# Mutating an antibody Fv against a DUF6566 protein

The target is a DUF6566 domain-containing protein from Burkholderiaceae.

Target sequence: MKTIRYRGYDIQPDCPYFDDIRRWGVRCLIRRSGHDGPQPEPATSQEFFGTEQEAIAAGIECARAMIDGHLDRGTGALVNLERF

Starting Fv, numbered sequentially along each chain: VH: QVQLQQSDAELVKPGASVKISCKASGYIFIVLYMHWAKQKPEQGLEWIGYISPFTGRTKYNEKFKGKATLTADKSSSTAYMQLNSLTSEDSAVYFCKREDGDHWGQGTTLTVSS VL: DIQMTQSPASLSVSVGETVTITCRASENIDNDLAWYQQKQGKSPQLLVYAANKLFDGVPSRFSGSGSGTQYSLKINSLQSEDFGSYYCQHEYDYPYTFGGGTRLEIK

Co-folded model of the target and the binder:
Amino acid sequence: MKTIRYRGYDIQPDCPYFDDIRRWGVRCLIRRSGHDGPQPEPATSQEFFGTEQEAIAAGIECARAMIDGHLDRGTGALVNLERF
Amino acid sequence: QVQLQQSDAELVKPGASVKISCKASGYIFIVLYMHWAKQKPEQGLEWIGYISPFTGRTKYNEKFKGKATLTADKSSSTAYMQLNSLTSEDSAVYFCKREDGDHWGQGTTLTVSS
Amino acid sequence: DIQMTQSPASLSVSVGETVTITCRASENIDNDLAWYQQKQGKSPQLLVYAANKLFDGVPSRFSGSGSGTQYSLKINSLQSEDFGSYYCQHEYDYPYTFGGGTRLEIK
């Protein structure tokens, strides 16, 4: 899935499909743009969607919210990406 | 393959409103924010704001709050910008663009004539 | 708001010359900067994103550089199709302001 750039971060959708419920879960991986850092930070939600495109859109919104919280309030796990 | 097709040029009177459309095709409409920009003749570009087609959430440049209203219709893959209380200062070319700037609409010329 | 100061405002040059256009941000933008080319009567076209990453299909004579508050677009060995207007835009924080533009004209 194509990486999306948002406010200096790269967001890579990584939504799993669950065969037993026939639904897509919500997950994206966040990396600092231009960094060779080894470990992305996940953005997840407990929602499930019937289509992949909805799950991807929801995952990107979760990632954007994490990025906004980090940049605007200085909180959350994305501080781990800044220490390299 | 990706296309952003904007509505035709508008000629309107001061005080009127206009609604400019931007129809998207060739990609998943709800995944990317749609941004809008203004360009007056022989002047630079101004960022107006964006809309999330997925949630309907918007962000505006403070300069355009109250002037512009952004909406999106998932079912038609179309983003809209309404401009209110038009004056000659609103005469410009208006562009929609995808979030990363890789695709722009062709522009919609708005002329506000007294 | 983050102000983007772009220079020069205009430039007359000949085909084959090398040109550098600069943008200065009023505060750090962490390489979150794009460069656009706009031909008369057309939409802007993306050249460079993330300060120094060349967009697909853009000729290698274009390059971006800089960090912090200082950024440049360089055009090596100008071609006739390179004349037009150039704009920088930061994408670091809202509003996503543009530079004032550079008009590149044939001498």
């Amino acid at each position: 899935m194509k990486t999306i750039r948002y406010r200096g971060y790269d967001i890579q959708p990584d939504c799993p499909y669950f065969d037993d419920i026939r639904r897509w879960g919500v997950r994206c991986l966040i990396r600092r743009s231009g960094h060779d850092g080894p470990q992305p930070e996940p953005a997840t939600s407990q929602e499930f969607f019937g289509t992949e495109q909805e799950a991807i859109a929801a995952g990107i919104e979760c990632a954007r919210a994490m990025i906004d919280g980090h940049l605007d309030r200085g909180t959350g796990a994305l501080v781990n990406l800044e220490r390299f | 393959q990706v296309q952003l097709q904007q509505s035709d040029a508008e000629l309107v009177k001061p005080g009127a409103s206009v609604k400019i459309s931007c129809k998207a095709s060739g990609y998943i409409f709800i995944v990317l924010y749609m941004h809008w920009a203004k360009q007056k003749p022989e002047q630079g570009l101004e960022w107006i704001g964006y809309i999330s087609p997925f949630t309907g959430r918007t962000k505006y440049n403070e300069k355009f709050k109250g002037k512009a209203t952004l909406t999106a219709d998932k079912s038609s893959s179309t983003a809209y910008m309404q401009l209110n209380s038009l004056t000659s200062e609103d005469s410009a070319v208006y562009f929609c663009k995808r979030e990363d700037g890789d695709h722009w609409g062709q522009g919609t010329t708005l002329t506000v004539s007294s | 708001d983050i102000q983007m100061t772009q220079s020069p405002a205009s430039l007359s040059v000949s085909v084959g010359e090398t040109v550098t256009i600069t943008c200065r941000a009023s505060e750090n933008i962490d390489n979150d900067l794009a460069w656009y080319q706009q031909k008369q009567g057309k939409s802007p076209q993306l050249l460079v994103y993330a300060a120094n990453k060349l967009f697909d299909g853009v000729p290698s004579r274009f390059s971006g550089s800089g960090s912090g508050t200082q950024y440049s677009l360089k055009i090596n060995s100008l071609q006739s199709e390179d004349f037009g207007s150039y704009y920088c835009q930061h994408e670091y924080d809202y509003p996503y302001t543009f530079g004032g533009g550079t008009r590149l004209e044939i001498k």

All structures and binding changes described here are computational predictions, not experimental observations.

## Step 1

The heavy chain (H:) and light chain (L:) receive three mutations: H:Ile30 to Thr, H:Tyr33 to Asp and L:Tyr92 to Trp. Predicted binding falls far below that of the starting design, which remains the reference.

Originally, H:Ile30 rests against target Glu54 and Ala57, H:Tyr33 hydrogen-bonds to target Glu61, and the L:Tyr92 backbone bonds to target Arg7. The variant cannot be placed reliably. Aspartate might repel Glu61, but its effect is not isolated.

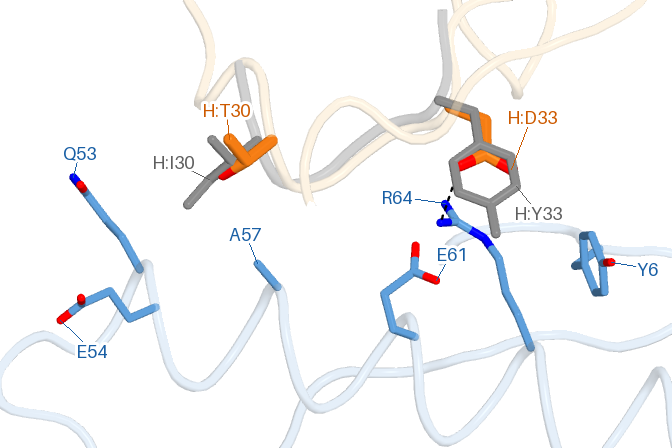
H:Tyr33 to Asp and H:Ile30 to Thr, with old side chains gray, new ones orange, and target residues including Glu54, Ala57 and Glu61 blue. Only one of the repeated predictions is pictured each time, with dashes for its possible hydrogen bonds; the discussion ignores those that don't recur across predictions.

## Step 2

H:Ile30 to Val is paired with H:Asp100 to Tyr, and the variant ranks far worse. Valine shortens a side chain that meets target Glu54 and Ala57, while tyrosine adds bulk where aspartate only grazes target Arg5. With no dependable model of the complex, this step cannot separate the two effects.

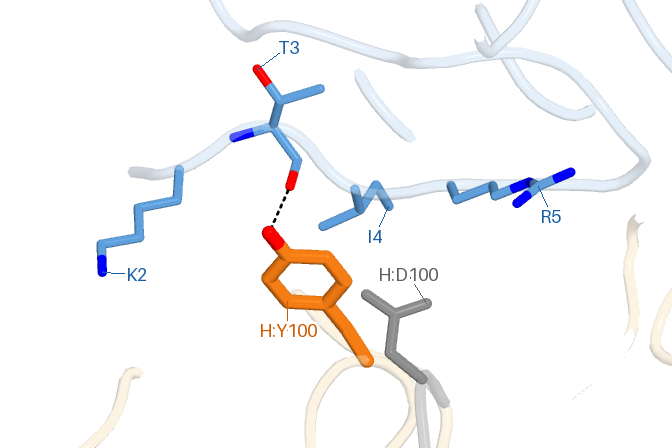
H:Asp100 to Tyr beside target Lys2 through Arg5.

## Step 3

L:Tyr96 to Arg leaves predicted binding essentially unchanged. Either side chain only brushes target Tyr6 and Arg7, suggesting a peripheral position. H:Val31 gains contact with target Met1 and Ala57 without evident benefit, and the mutation is not kept.

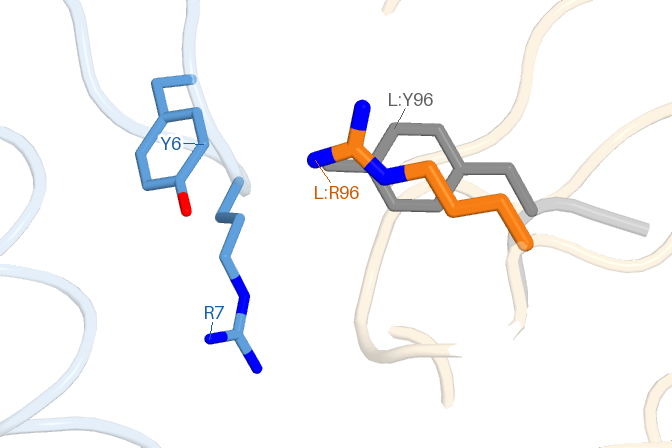
L:Tyr96 to Arg beside target Tyr6 and Arg7.

## Step 4

H:Asp100 to Tyr, now alone, is predicted to bind far worse. Again no reliable complex emerges, so this mutation could by itself account for step 2. Although aspartate hardly engages target Arg5, the space around it may not accommodate an aromatic ring.

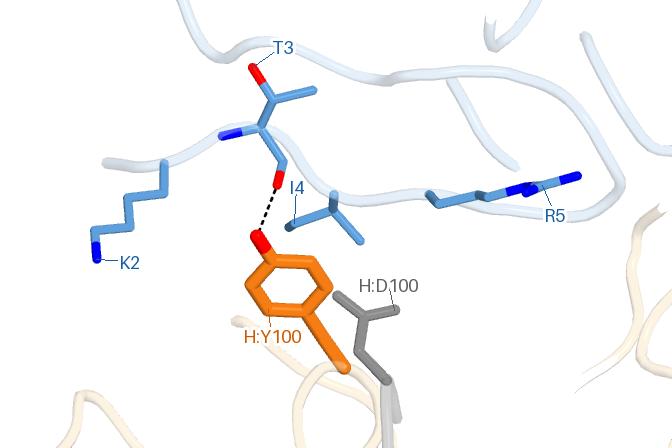
H:Asp100 to Tyr near target Lys2, Thr3, Ile4 and Arg5.

## Step 5

H:Asp100 to Asn is predicted to improve binding, and this variant becomes the reference.

A glancing contact with target Arg5 becomes close packing and hydrogen bonding involving both residues' backbones. Asparagine is about the size of aspartate, but its amide can donate a hydrogen bond, which probably suits the backbone of this target strand. Elsewhere, H:Glu99 now meets target Ile4, and H:Val31 meets target Met1 and Ala57.

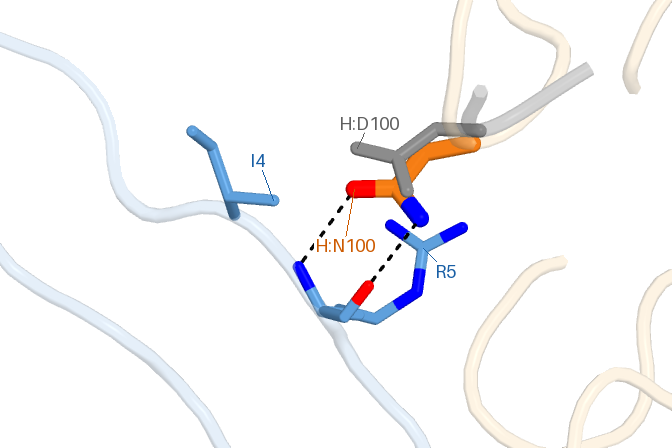
H:Asp100 to Asn beside target Ile4 and Arg5.

## Step 6

Together, H:Tyr33 to His, H:Asn100 to Gly and L:Asp93 to Gly come out far behind in the prediction.

Histidine hydrogen-bonds to target Glu61 and Arg64, against which tyrosine packs. However, H:Gly100 loses the hold on target Arg5, and L:Gly93 gives up a salt bridge to target Arg7. These losses, perhaps with greater loop flexibility, plausibly outweigh the new bonds.

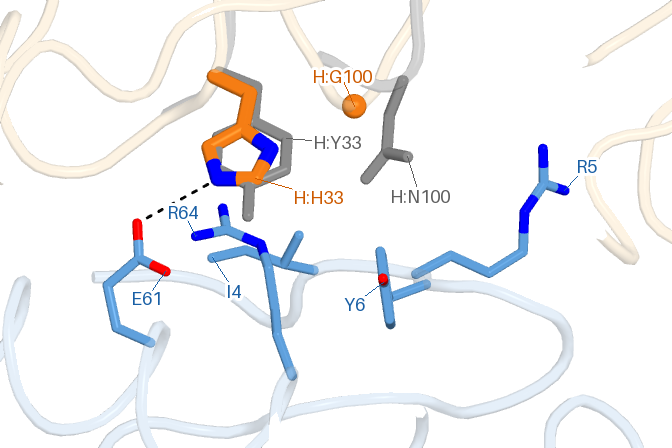
H:Tyr33 to His and H:Asn100 to Gly with target Arg5, Glu61 and Arg64.

## Step 7

L:Tyr96 to Arg, this time alongside H:Asn100, ranks worse than the reference.

Arginine only skims target Tyr6. L:Glu91 gains a salt bridge to target Arg5, but the H:Asn100 backbone loses its bond to that residue, and H:Glu99 leaves target Ile4. A mutation that is neutral in step 3 thus seems to disturb contacts acquired in step 5.

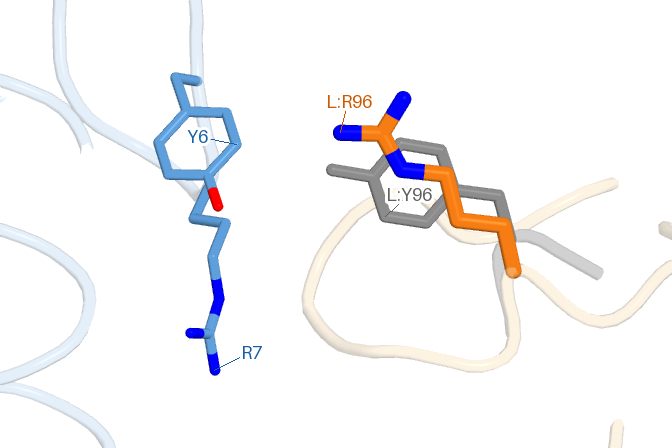
L:Tyr96 to Arg near target Tyr6 and Arg7.

## Step 8

With H:Asn100 to Phe, predicted binding is greatly reduced. The variant has no trustworthy bound structure, and a phenyl ring cannot reproduce the amide's hydrogen bonding to target Arg5. Taken with step 4, this suggests that aromatic bulk fits poorly here.

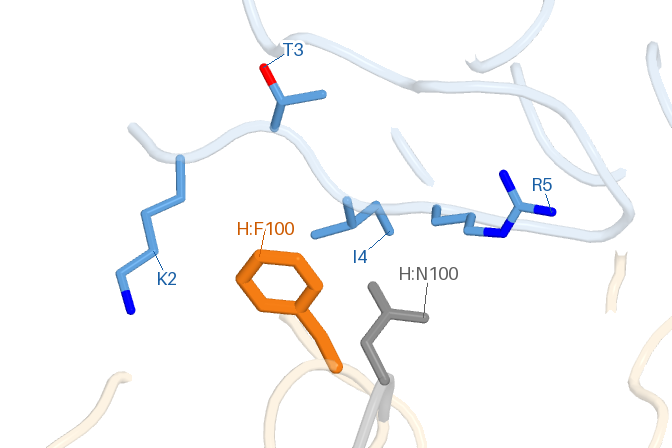
H:Asn100 to Phe beside target Lys2 through Arg5.

## Step 9

The combination of H:Leu32 to Trp, H:Asn100 to Arg and L:Glu91 to Ile is predicted to impair binding severely.

In the reference, H:Leu32 lies against target Ile4, H:Asn100 holds target Arg5, and L:Glu91 lightly touches target Arg5 and Arg7. Adding bulk and positive charge beside this basic stretch may be unfavorable, but the variant's placement is too uncertain to tell.

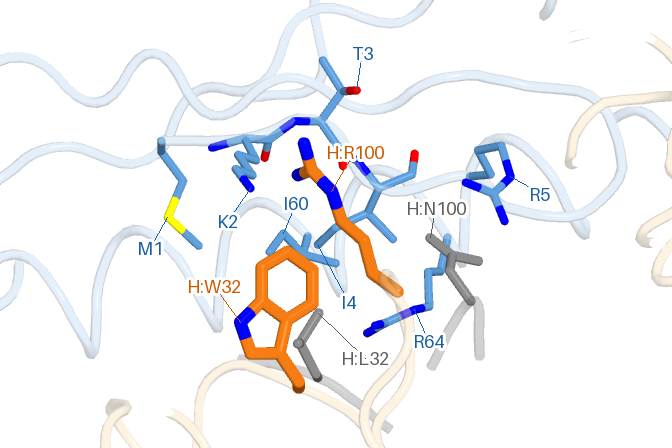
H:Asn100 to Arg and H:Leu32 to Trp, overlaid on the reference pose, near target Met1 through Arg5.

## Step 10

H:Leu32 to Tyr with L:Asp30 to Phe comes out ahead in the prediction, and both mutations enter the reference.

H:Tyr32 keeps the contact with target Ile4 and extends to Met1, while L:Phe30 gives up a salt bridge to target Arg32. The H:Val31 backbone gains a hydrogen bond to target Arg64, although the H:Glu99 and H:Asn100 contacts lost in step 7 disappear here too. A closer fit around H:Tyr32 may explain the gain, but neither mutation is tested alone.

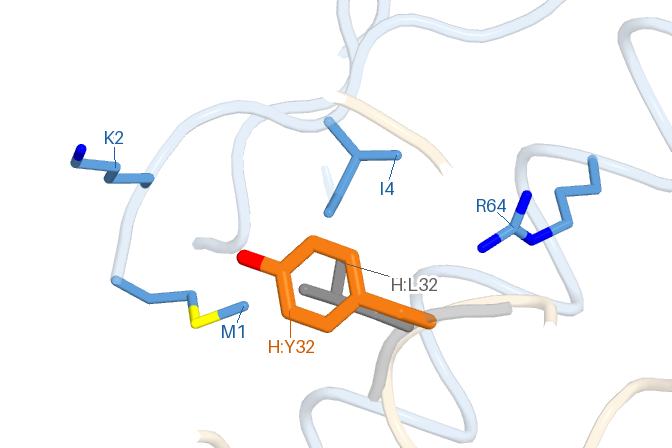
H:Leu32 to Tyr with target Met1, Ile4 and Arg64.

## Step 11

A variant carrying H:Tyr33 to Leu, H:Ser52 to Asp and L:Tyr92 to Ile ranks far worse.

Both heavy-chain positions lose their hydrogen bonds to target Glu61, and H:Leu33 no longer reaches target Tyr6, which also loses its bond to L:Tyr94. L:Ile92 keeps its backbone bond to target Arg7 but leaves Leu71. A new salt bridge from H:Asp52 to target Arg64 apparently cannot compensate.

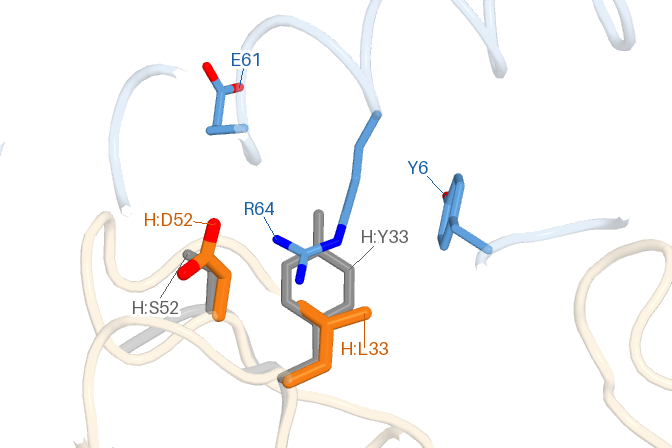
H:Tyr33 to Leu and H:Ser52 to Asp with target Tyr6, Glu61 and Arg64.

## Step 12

After H:Tyr33 to Gln, H:Arg57 to Tyr and L:Phe30 to Gln, predicted binding is about the same, so the reference stands.

H:Gln33 stays against target Arg64 but loses Tyr6 and Glu61, and the H:Arg57 salt bridge to Glu61 disappears. In exchange, L:Gln30 hydrogen-bonds to target Arg32, H:Asp102 pairs with target Lys2, and the H:Glu99 and H:Asn100 contacts return. Gains and losses appear to cancel.

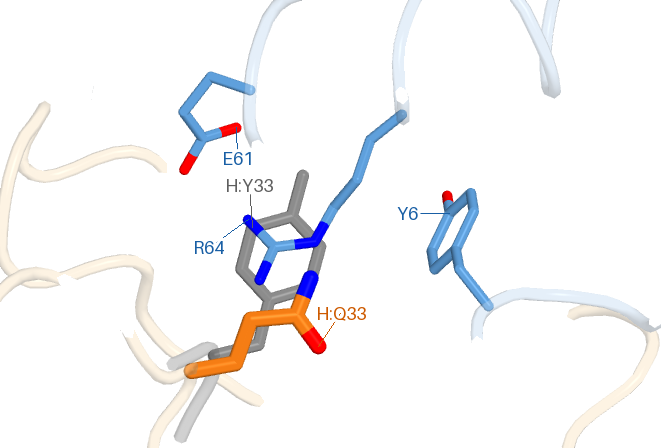
H:Tyr33 to Gln beside target Tyr6, Glu61 and Arg64.

## Step 13

H:Ser52 to Thr plus L:Glu91 to Asp is predicted to bind worse.

Threonine preserves the hydrogen bond to target Glu61 and adds packing, while L:Asp91 forms a salt bridge with target Arg5. The cost may lie elsewhere: H:Thr55 loses contact with Glu61, and the H:Val31 backbone releases target Arg64. Even conservative mutations can unsettle other residues.

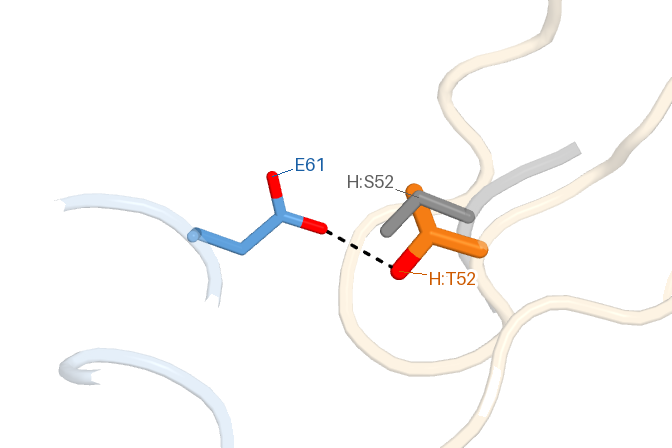
H:Ser52 to Thr beside target Glu61.

## Step 14

L:Tyr94 to Trp ranks about level with the reference and is not retained. A hydrogen bond to target Tyr6 gives way to packing against Tyr6 and Arg7, while H:Ile30 picks up target Gln53. The hydroxyl of L:Tyr94 therefore seems replaceable.

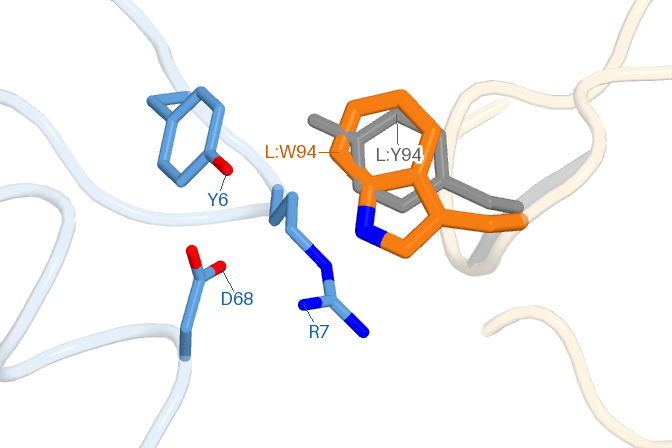
L:Tyr94 to Trp with target Tyr6, Arg7 and Asp68.

## Step 15

With H:Val31 to Tyr, H:Arg57 to Gly and L:Tyr94 to Phe, predicted binding is improved, and all three are kept.

Whereas valine touches target Met1 and Ala57, H:Tyr31 lies along the target helix over Gln53, Ile56, Ala57 and Ile60, preserving its backbone bond to Arg64. H:Gly57 forfeits the salt bridge to target Glu61, L:Phe94 trades the bond to target Tyr6 for packing against Arg7, and H:Ile30 leaves target Glu54. Covering the largely hydrophobic helix face is a plausible source of the gain, though no variant isolates it.

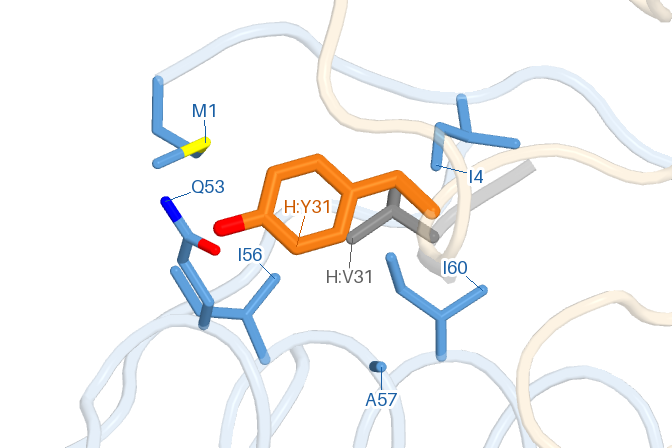
H:Val31 to Tyr with target Gln53, Ile56, Ala57 and Ile60.

## The resulting design

The step 15 variant is the best overall and is predicted to bind far better than the start, with a confidently modelled interface. It carries H:Val31 to Tyr, H:Leu32 to Tyr, H:Arg57 to Gly, H:Asp100 to Asn, L:Asp30 to Phe and L:Tyr94 to Phe.

Final Fv: VH: QVQLQQSDAELVKPGASVKISCKASGYIFIYYYMHWAKQKPEQGLEWIGYISPFTGGTKYNEKFKGKATLTADKSSSTAYMQLNSLTSEDSAVYFCKRENGDHWGQGTTLTVSS VL: DIQMTQSPASLSVSVGETVTITCRASENIFNDLAWYQQKQGKSPQLLVYAANKLFDGVPSRFSGSGSGTQYSLKINSLQSEDFGSYYCQHEYDFPYTFGGGTRLEIK

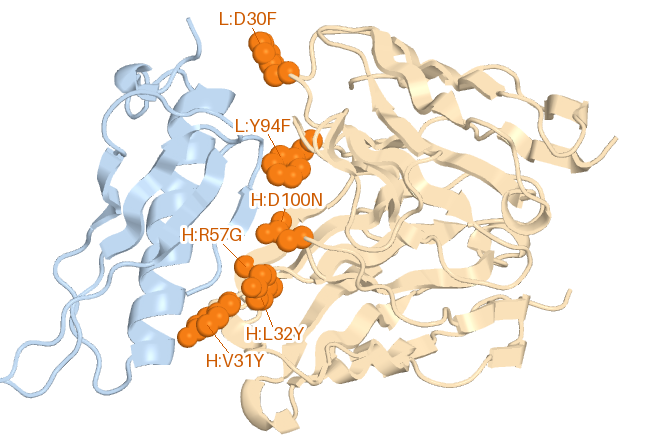
The final complex, with the target pale blue, the binder pale orange and the mutated side chains as orange spheres.

## What this target wants from a binder

The predictions favor a compact amide, H:Asn100, against the backbone of target Arg5, the only improvement traced to a single mutation. They also favor designs with aromatic cover over hydrophobic surface: H:Tyr31 and H:Phe54 on the target helix around Ala57, and H:Tyr32 on target Ile4.

Polar partners complete the modelled interface. H:Tyr33 and H:Ser52 hydrogen-bond to target Glu61, while acidic residues meet the target's arginines: H:Glu99 at Arg64, L:Asp32 and L:Glu91 at Arg5, and L:Asp93 at Arg7. Position L:94 accepts different aromatic rings.

The predictions most clearly disfavor tyrosine or phenylalanine at H:100, and glycine and arginine there occur only in much poorer combinations. L:Arg96 is unfavorable once H:Asn100 is present. Replacing H:Tyr33 or H:Ser52 never accompanies a predicted gain, although that evidence comes entirely from combined mutations.